# Fitting a minibinder to a MEDS domain protein

The surface we are looking at belongs to a MEDS domain-containing protein from Bacillus thermotolerans. It combines a helix and loops bearing aromatic side chains with a scattering of charged residues. Over it lies a minibinder of 72 residues.

The target sequence: MLYCFDHTEQYLDNAISYILSGIEQGEHVIFIESERNILLLSKRLECLLTPDQLGRIHYHNNFEFYWSTGDSHTASIVSYFKDILEPFLSENVPVRTWAHVEWGQETNIEEKIIGFEQVADENVRAMNMLSVCAYHSARLTDSLKESLLLYHSHLITDGHIEALSQQQSPAE

The starting binder: MSPEVEAIKAAFERSKPKTKEELAALLKRVIEENGFSDAEMEYDPFDIAILAKEHGIEGKQVIRDVWRELFQ

The two are predicted to dock like this:
Amino acid sequence: MLYCFDHTEQYLDNAISYILSGIEQGEHVIFIESERNILLLSKRLECLLTPDQLGRIHYHNNFEFYWSTGDSHTASIVSYFKDILEPFLSENVPVRTWAHVEWGQETNIEEKIIGFEQVADENVRAMNMLSVCAYHSARLTDSLKESLLLYHSHLITDGHIEALSQQQSPAE
Amino acid sequence: MSPEVEAIKAAFERSKPKTKEELAALLKRVIEENGFSDAEMEYDPFDIAILAKEHGIEGKQVIRDVWRELFQ
Repeated sequence: MLYCFDHTEQYLDNAISYILSGIEQGEHVIFIESERNILLLSKRLECLLTPDQLGRIHYHNNFEFYWSTGDSHTASIVSYFKDILEPFLSENVPVRTWAHVEWGQETNIEEKIIGFEQVADENVRAMNMLSVCAYHSARLTDSLKESLLLYHSHLITDGHIEALSQQQSPAE
Repeated sequence: MSPEVEAIKAAFERSKPKTKEELAALLKRVIEENGFSDAEMEYDPFDIAILAKEHGIEGKQVIRDVWRELFQ
């Protein structure tokens, strides 16, 4: 799922709803996010969850995850993503992911972003895993957004993310 | 380029930091002198890491430590 957000407070609320829904469904949550937002979210979640539930949330700093060192960042990002997922997949532990995508001003940065999003989508589809890739709308060009829509089944915006993040089972 | 990154780039050109300690001092000085907020600098760590690398400094951990000190 592609989440294009504009408002930080709604973004954080939607991220918390996504985490809580995952915990309620017995999933672990891989949460790739900025240092600032990790601290804000963890403080709120400490008030809502038991220690065992908090232990199911796996925070990764998105600066360390997406940090560019020059050329070939796609391969490093893909390798790191696979390494994060491996313990869960090898033990058949149900997992969902949330990733706030950030980048610096580099040559061909949009091509690099599209490259790792394509590989991430292939892995998410192969594993039938719930996944959110979040982008601040102000950082998206129309061209980048159009390309990203090719690799995601759904587009999420502010205001209604709770309905998508808390995907309720149909009434049985 | 953001005004925050431009200010940091100018400081890199003036002082030419060579060590992680000099980089940390540069970042703290520029951020404090200009009153830049955490929200204004949300994406700046990536561009700053690129600038540090161009000056031969591995900046990842230094940048994280400065952000924790100033914005935590």

Every structure and outcome here is a computer's prediction, and none is a laboratory measurement.

At the outset, the binder's third helix lies against target Phe63, Trp67 and the loop around Gly104. Its fourth helix meets target Phe63 and Glu64, and a binder loop reaches target Arg36. Each step makes one or more replacements in the running best and is compared with it.

## Helices 3 and 4 on the aromatic patch

We begin with Phe46Tyr, which comes out behind in the prediction, so phenylalanine stays. Binder Phe46, in helix 3, nestles among target Phe63, Tyr66, Trp67, Glu102 and Trp103. With tyrosine, the binder can no longer be placed reliably. The only addition is a hydroxyl, which suggests that this largely aromatic pocket lacks either room or a hydrogen-bonding partner for it.

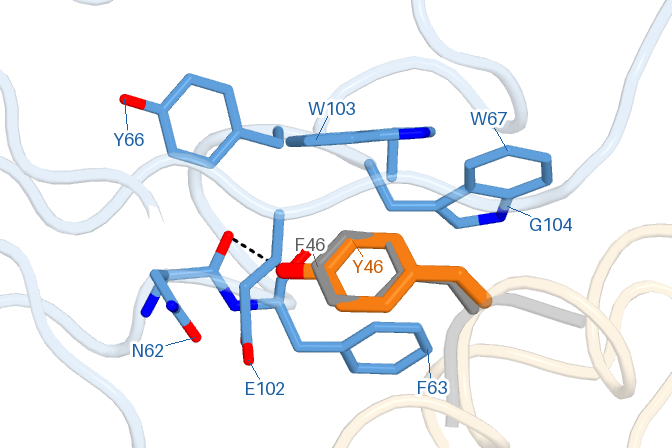
Phe46Tyr near target Phe63, Tyr66, Trp67 and Trp103, with the old side chain gray, the new one orange and target residues blue. Dashes in these pictures mark polar contacts in a single prediction; some don't hold up in repeat predictions, and the text doesn't count them.

One turn along the helix, we try Ile50Ala. The predicted effect is strongly negative, and we keep isoleucine. Binder Ile50 rests against target Gly104 and Glu106, whereas the alanine variant has no dependable binding position. A lone methyl group is probably too short to reach that loop.

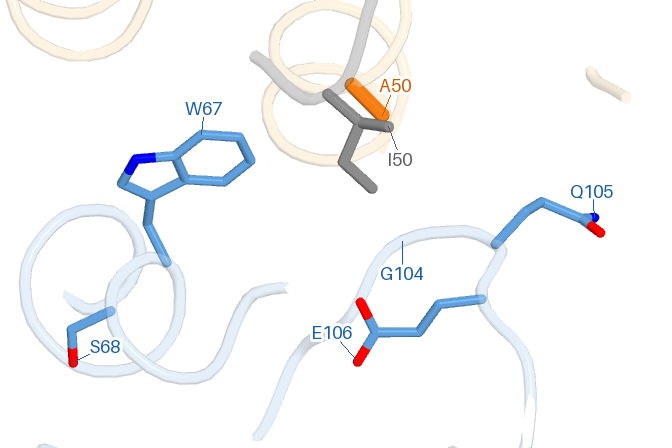
Ile50Ala beside target Trp67, Gly104, Gln105 and Glu106.

Next come Lys53Arg and Arg64Ile together. The pair is predicted to strengthen binding greatly and becomes the running best. In helix 3, binder Lys53 only grazes target Gly70, but arginine lies against Trp67 and forms a salt bridge with Glu106. In helix 4, binder Arg64 gives up its salt bridges to target Glu35 and Glu64 and its contact with Asn61, while isoleucine keeps touching Phe63 and Glu64.

Nearby, binder Arg68 now meets target Glu35, and binder Lys60 hydrogen-bonds to the backbone of Glu64, although binder Tyr43 and Asp47 lose some contacts. A better-placed charge and a snug hydrophobic side chain could each help, and we cannot divide the credit.

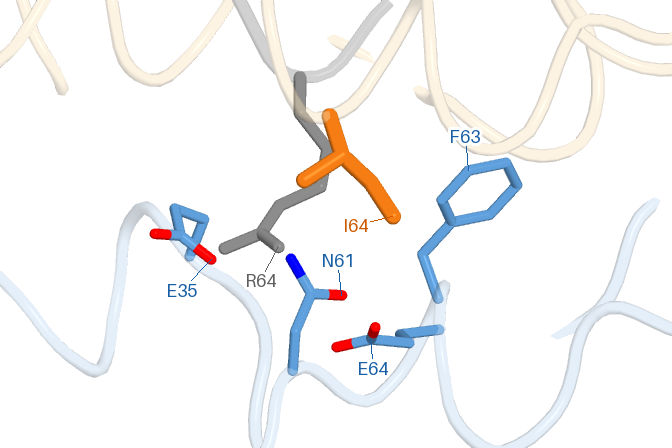
Arg64Ile among target Glu35, Asn61, Phe63 and Glu64.

Now we combine Ile50Glu with Ile64Arg. This variant is expected to be a much weaker binder, and both isoleucines remain. Binder Ile50 touches target Trp67 and Gly104, and Ile64 touches Phe63 and Glu64; with charges at both positions, the arrangement of the complex becomes uncertain. Glutamate close to target Glu106 is a plausible culprit, but the two replacements are not tested apart.

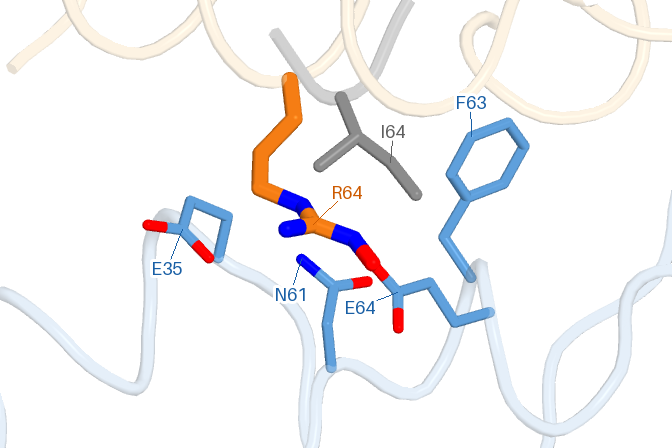
Ile64Arg beside target Glu35, Asn61, Phe63 and Glu64.

## The loop facing target Arg36

Ala39Glu gives a better predicted binder, and we carry it forward. Binder Ala39 holds target Arg36 through a backbone hydrogen bond. Glutamate instead lies along that arginine and forms a salt bridge with it. Binder Asp38 also regains its own bridge to Arg36, and Tyr43 picks up target His100. Two neighboring acids appear to suit this positive charge.

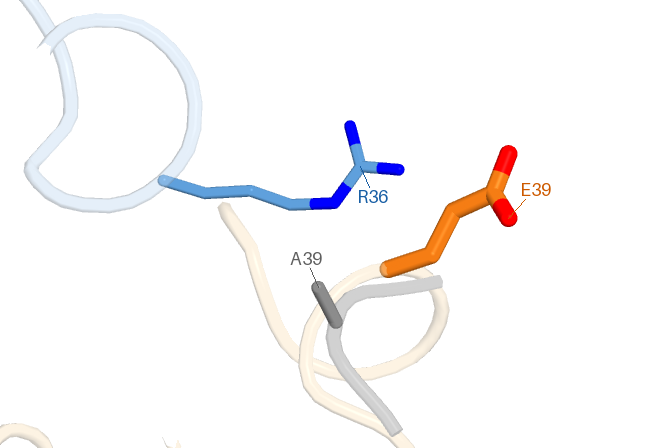
Ala39Glu at target Arg36, with the old binder laid onto the new pose.

## The helices along target Trp67 and Glu64

With Ile50Val, the design comes out far behind in the prediction, so the running best stands. Binder Ile50 by now spans target Trp67, Gly104, Gln105 and Glu106. Valine, one carbon smaller, reaches only Trp67 and Gly104. The bridge from binder Glu39 to target Arg36 also disappears, as does a hydrogen bond from binder Arg53 to the Gly70 backbone. That extra carbon may help seat the whole binder.

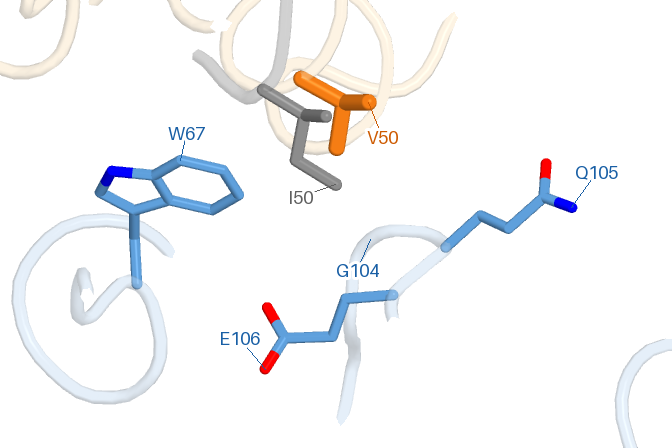
Ile50Val against target Trp67, Gly104, Gln105 and Glu106.

In helix 4, we make Ile64Met and Arg68Lys. Together they are predicted to weaken binding sharply, and neither is kept. Methionine touches target Phe63 and Glu64, just as isoleucine does. Binder Arg68, however, has a salt bridge to target Glu35, and lysine finds no lasting partner. Lysine keeps the charge but lacks arginine's reach and broad hydrogen-bonding tip. That may explain the loss, though methionine could contribute too.

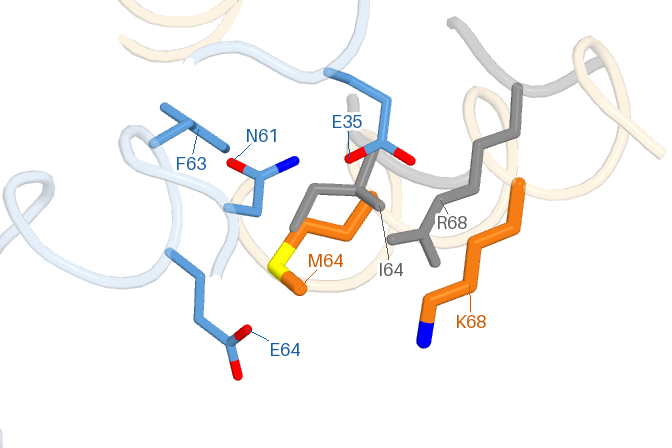
Ile64Met and Arg68Lys near target Glu35, Asn61, Phe63 and Glu64.

Ile50Tyr yields a poorer predicted binder, and isoleucine stays. Despite its size, tyrosine only brushes target Trp67 and Gln105, giving up the close fit along Gly104 and Glu106. Binder Arg53 again loses its bond to the Gly70 backbone. Since both smaller and larger side chains fall short, shape seems to matter more than bulk.

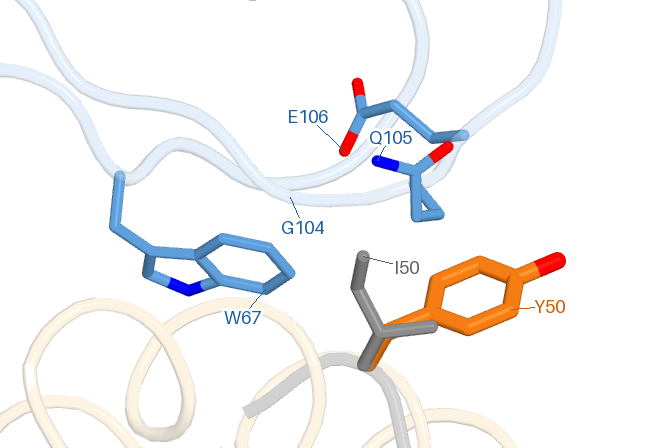
Ile50Tyr beside target Trp67, Gly104, Gln105 and Glu106.

For Ile64Thr, the predicted effect is negative, so we set it aside. Binder Ile64 sits firmly against target Phe63 and Glu64, while threonine makes only glancing contact with them and with Asn61. Binder Lys60 also loses a hydrogen bond to the Trp67 backbone. Threonine branches like isoleucine, but it is shorter and more polar, and probably covers the phenylalanine ring less well.

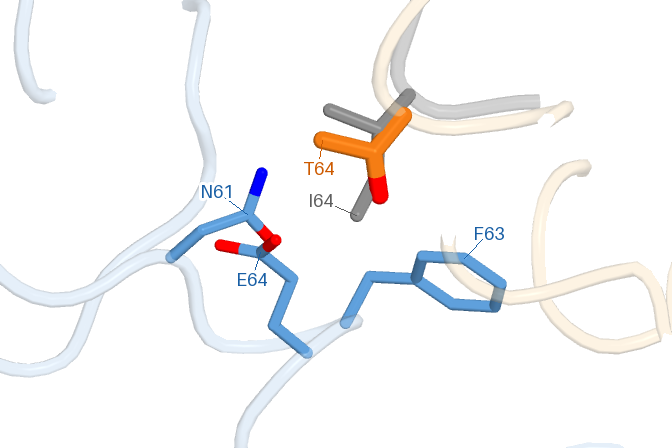
Ile64Thr near target Asn61, Phe63 and Glu64.

## The binder loop and its neighboring helices

The following step pairs Asp38Arg with Lys60Thr. It is expected to be a far weaker binder and is dropped. In the loop, arginine still touches target Arg36, but a salt bridge gives way to a meeting of like charges. In helix 4, binder Lys60 hydrogen-bonds to the backbone of target Glu64, Trp67 and Ser68. Threonine keeps contact with Phe63 and Trp67 and makes none of those bonds. Either loss could be costly.

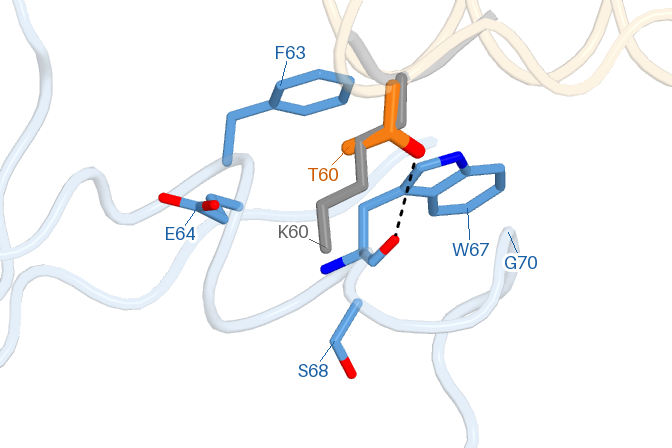
Lys60Thr among target Phe63, Glu64, Trp67, Ser68 and Gly70.

Glu42Arg and Ala49Gly together come out well behind in the prediction, leaving the running best unchanged. Binder Glu42, in the loop, sits near the like charge of target Glu33, yet it hydrogen-bonds to Ser34 and Asn37. Arginine forfeits those bonds and merely skims Thr8 and Glu102. Binder Ala49 fits against target Phe63 and Trp67, whereas glycine hardly reaches Trp67 and may loosen helix 3. Binder Tyr43 also loses His100, and Arg53 its Gly70 bond. Any benefit from relieving the repulsion seems outweighed.

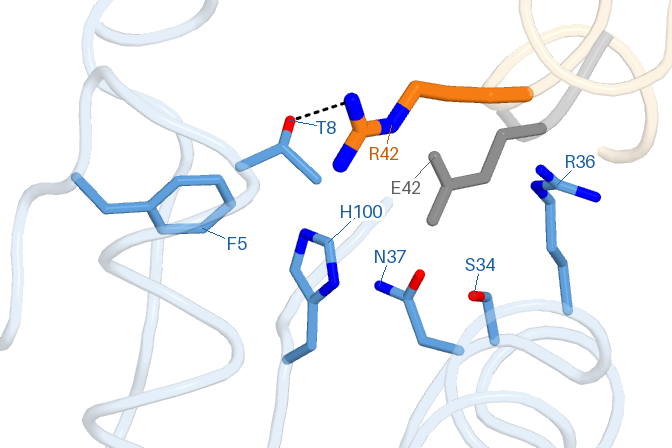
Glu42Arg near target Thr8, Ser34, Arg36 and Asn37.

Then we try Asp38Gln alone. It is predicted to weaken binding substantially, and we retain aspartate. Glutamine still lies against target Arg36, but being neutral it cannot form the salt bridge. With no second replacement to blame, this points to the negative charge as the valuable feature of binder position 38.

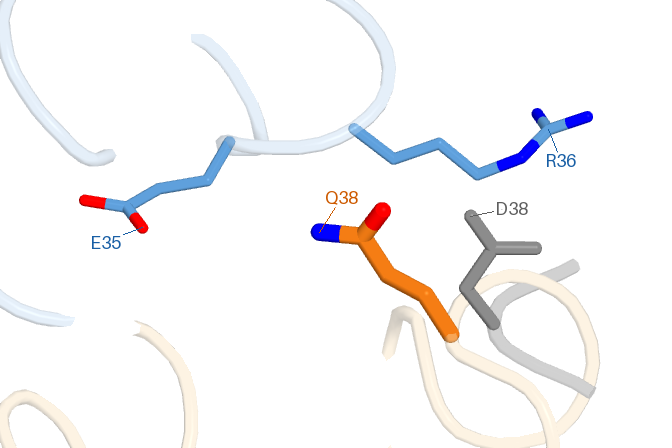
Asp38Gln beside target Glu35 and Arg36.

Next door, Glu39Ile makes a poorer predicted binder, so glutamate stays. Isoleucine preserves the contact with target Arg36 without the salt bridge, and binder Lys60 loses its bond to the Trp67 backbone. Both alanine and isoleucine trail glutamate here, which suggests that charge matters at this position as well.

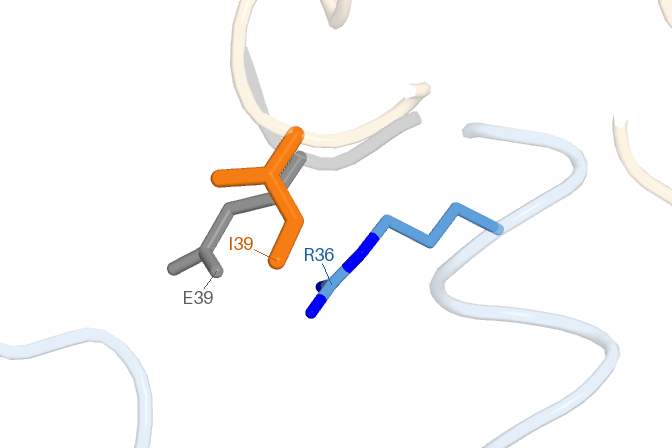
Glu39Ile next to target Arg36.

## From the aromatic patch to target Glu35

We turn to Phe46His with Lys60Ile. The predicted effect is heavily negative, and we discard both. No trustworthy placement of the binder emerges. Histidine puts a smaller, polar ring where binder Phe46 fills the target's aromatic pocket, and isoleucine cannot make Lys60's hydrogen bonds to the target backbone. Both changes look unfavorable, but their shares are unknown.

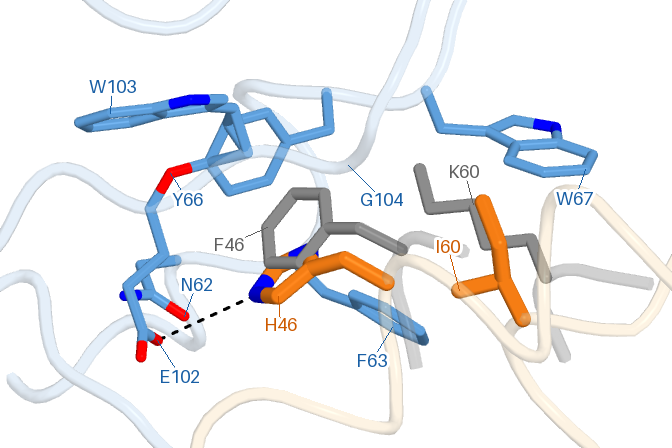
Phe46His and Lys60Ile near target Phe63, Tyr66, Trp67 and Trp103.

Arg68Tyr, near the end of helix 4, is expected to be a much weaker binder and is not adopted. Binder Arg68 lies against target Glu35 and pairs with its charge. Tyrosine only just reaches it, and binder Arg53 loses its bond to the Gly70 backbone. A long neutral side chain is apparently no substitute for the salt bridge.

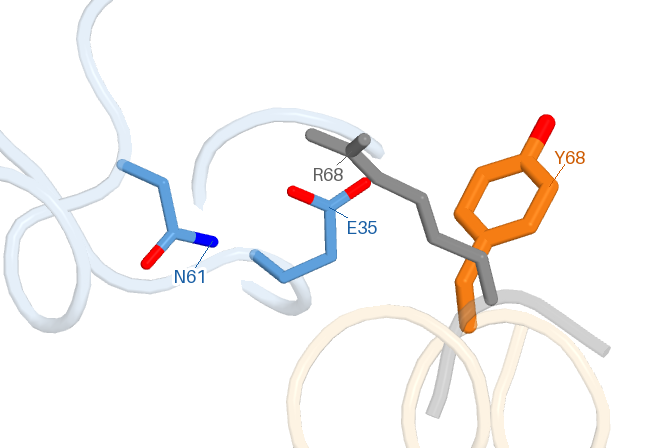
Arg68Tyr beside target Glu35 and Asn61.

The combination of Arg53Met and Glu58Gln falls far behind in the prediction, so the running best holds, and the variant's position on the target is unresolved. Binder Arg53 contacts target Trp67, the Gly70 backbone and Glu106. Methionine could cover the ring but cannot reproduce the polar bonds. Binder Glu58, in a loop, has only a faint hold on Trp67 and Gly70. This makes position 53 the likelier cause, without proving it.

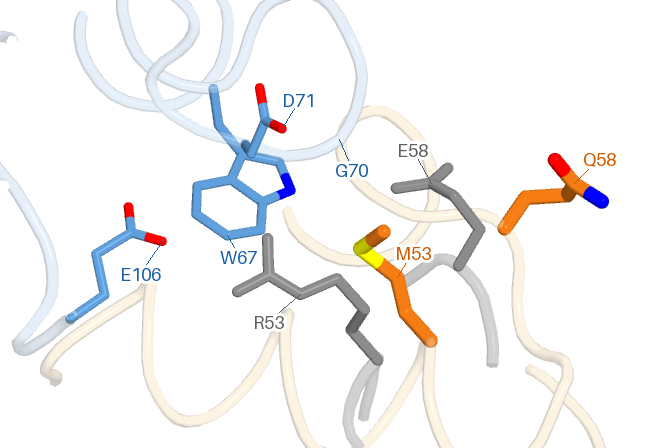
Arg53Met and Glu58Gln near target Trp67, Gly70, Asp71 and Glu106, with the variant laid onto the earlier design's pose.

Arg68Pro is predicted to weaken binding severely, and arginine remains. The complex again has no reliable arrangement. Proline cannot form the salt bridge to target Glu35, and because it lacks a backbone hydrogen-bond donor, it may also distort the end of helix 4.

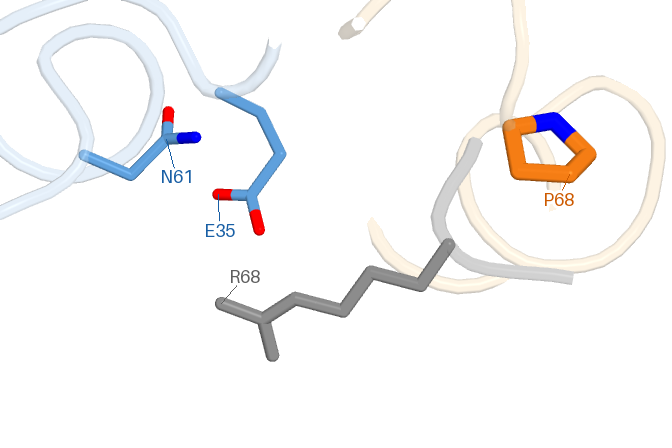
Arg68Pro near target Glu35 and Asn61.

At the start of helix 3, Pro45Leu comes out ahead in the prediction and becomes the running best. Proline and leucine both touch target Phe63, while binder Tyr43 loses His100 and Lys60 loses its bond to the Trp67 backbone. These contacts do not explain the gain. Leucine may simply cover the aromatic ring more fully.

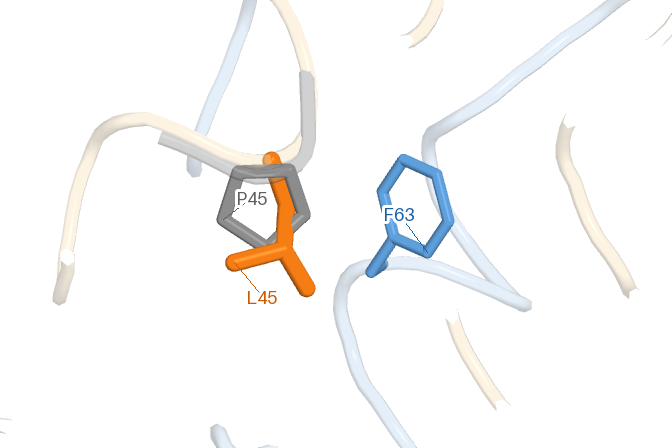
Pro45Leu against target Phe63.

## The whole interface

The best design overall carries Ala39Glu, Pro45Leu, Lys53Arg and Arg64Ile. It is expected to be a much stronger binder than the starting design, and its interface is modelled with confidence.

Its sequence: MSPEVEAIKAAFERSKPKTKEELAALLKRVIEENGFSDEEMEYDLFDIAILAREHGIEGKQVIIDVWRELFQ

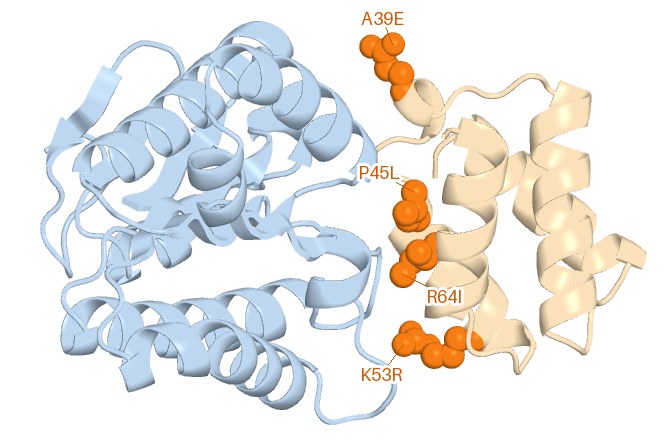
The final complex, with the target pale blue, the binder pale orange and the side chains that differ from the start shown as orange spheres.

So what does this target want? The predictions favor a close-fitting hydrophobic center. Binder Phe46 fills the aromatic pocket, while Leu45, Ala49, Ile63 and Ile64 gather around target Phe63. Binder Ile50 spans target Trp67 and the loop from Gly104 to Glu106, where alanine, valine and tyrosine all do less well.

Around that center, the predictions favor complementary charges: acids at binder positions 38 and 39 for target Arg36, and arginine at 68 for target Glu35. They also support arginine at 53 for target Trp67 and Glu106, and lysine at 60 for the backbone around Glu64, though those positions change only alongside others.

The things to avoid, by the same predictions, are polar groups on the ring at 46, a different size at 50, a small polar side chain at 64, and neutral replacements at 38, 39 or 68, even ones that still touch the target.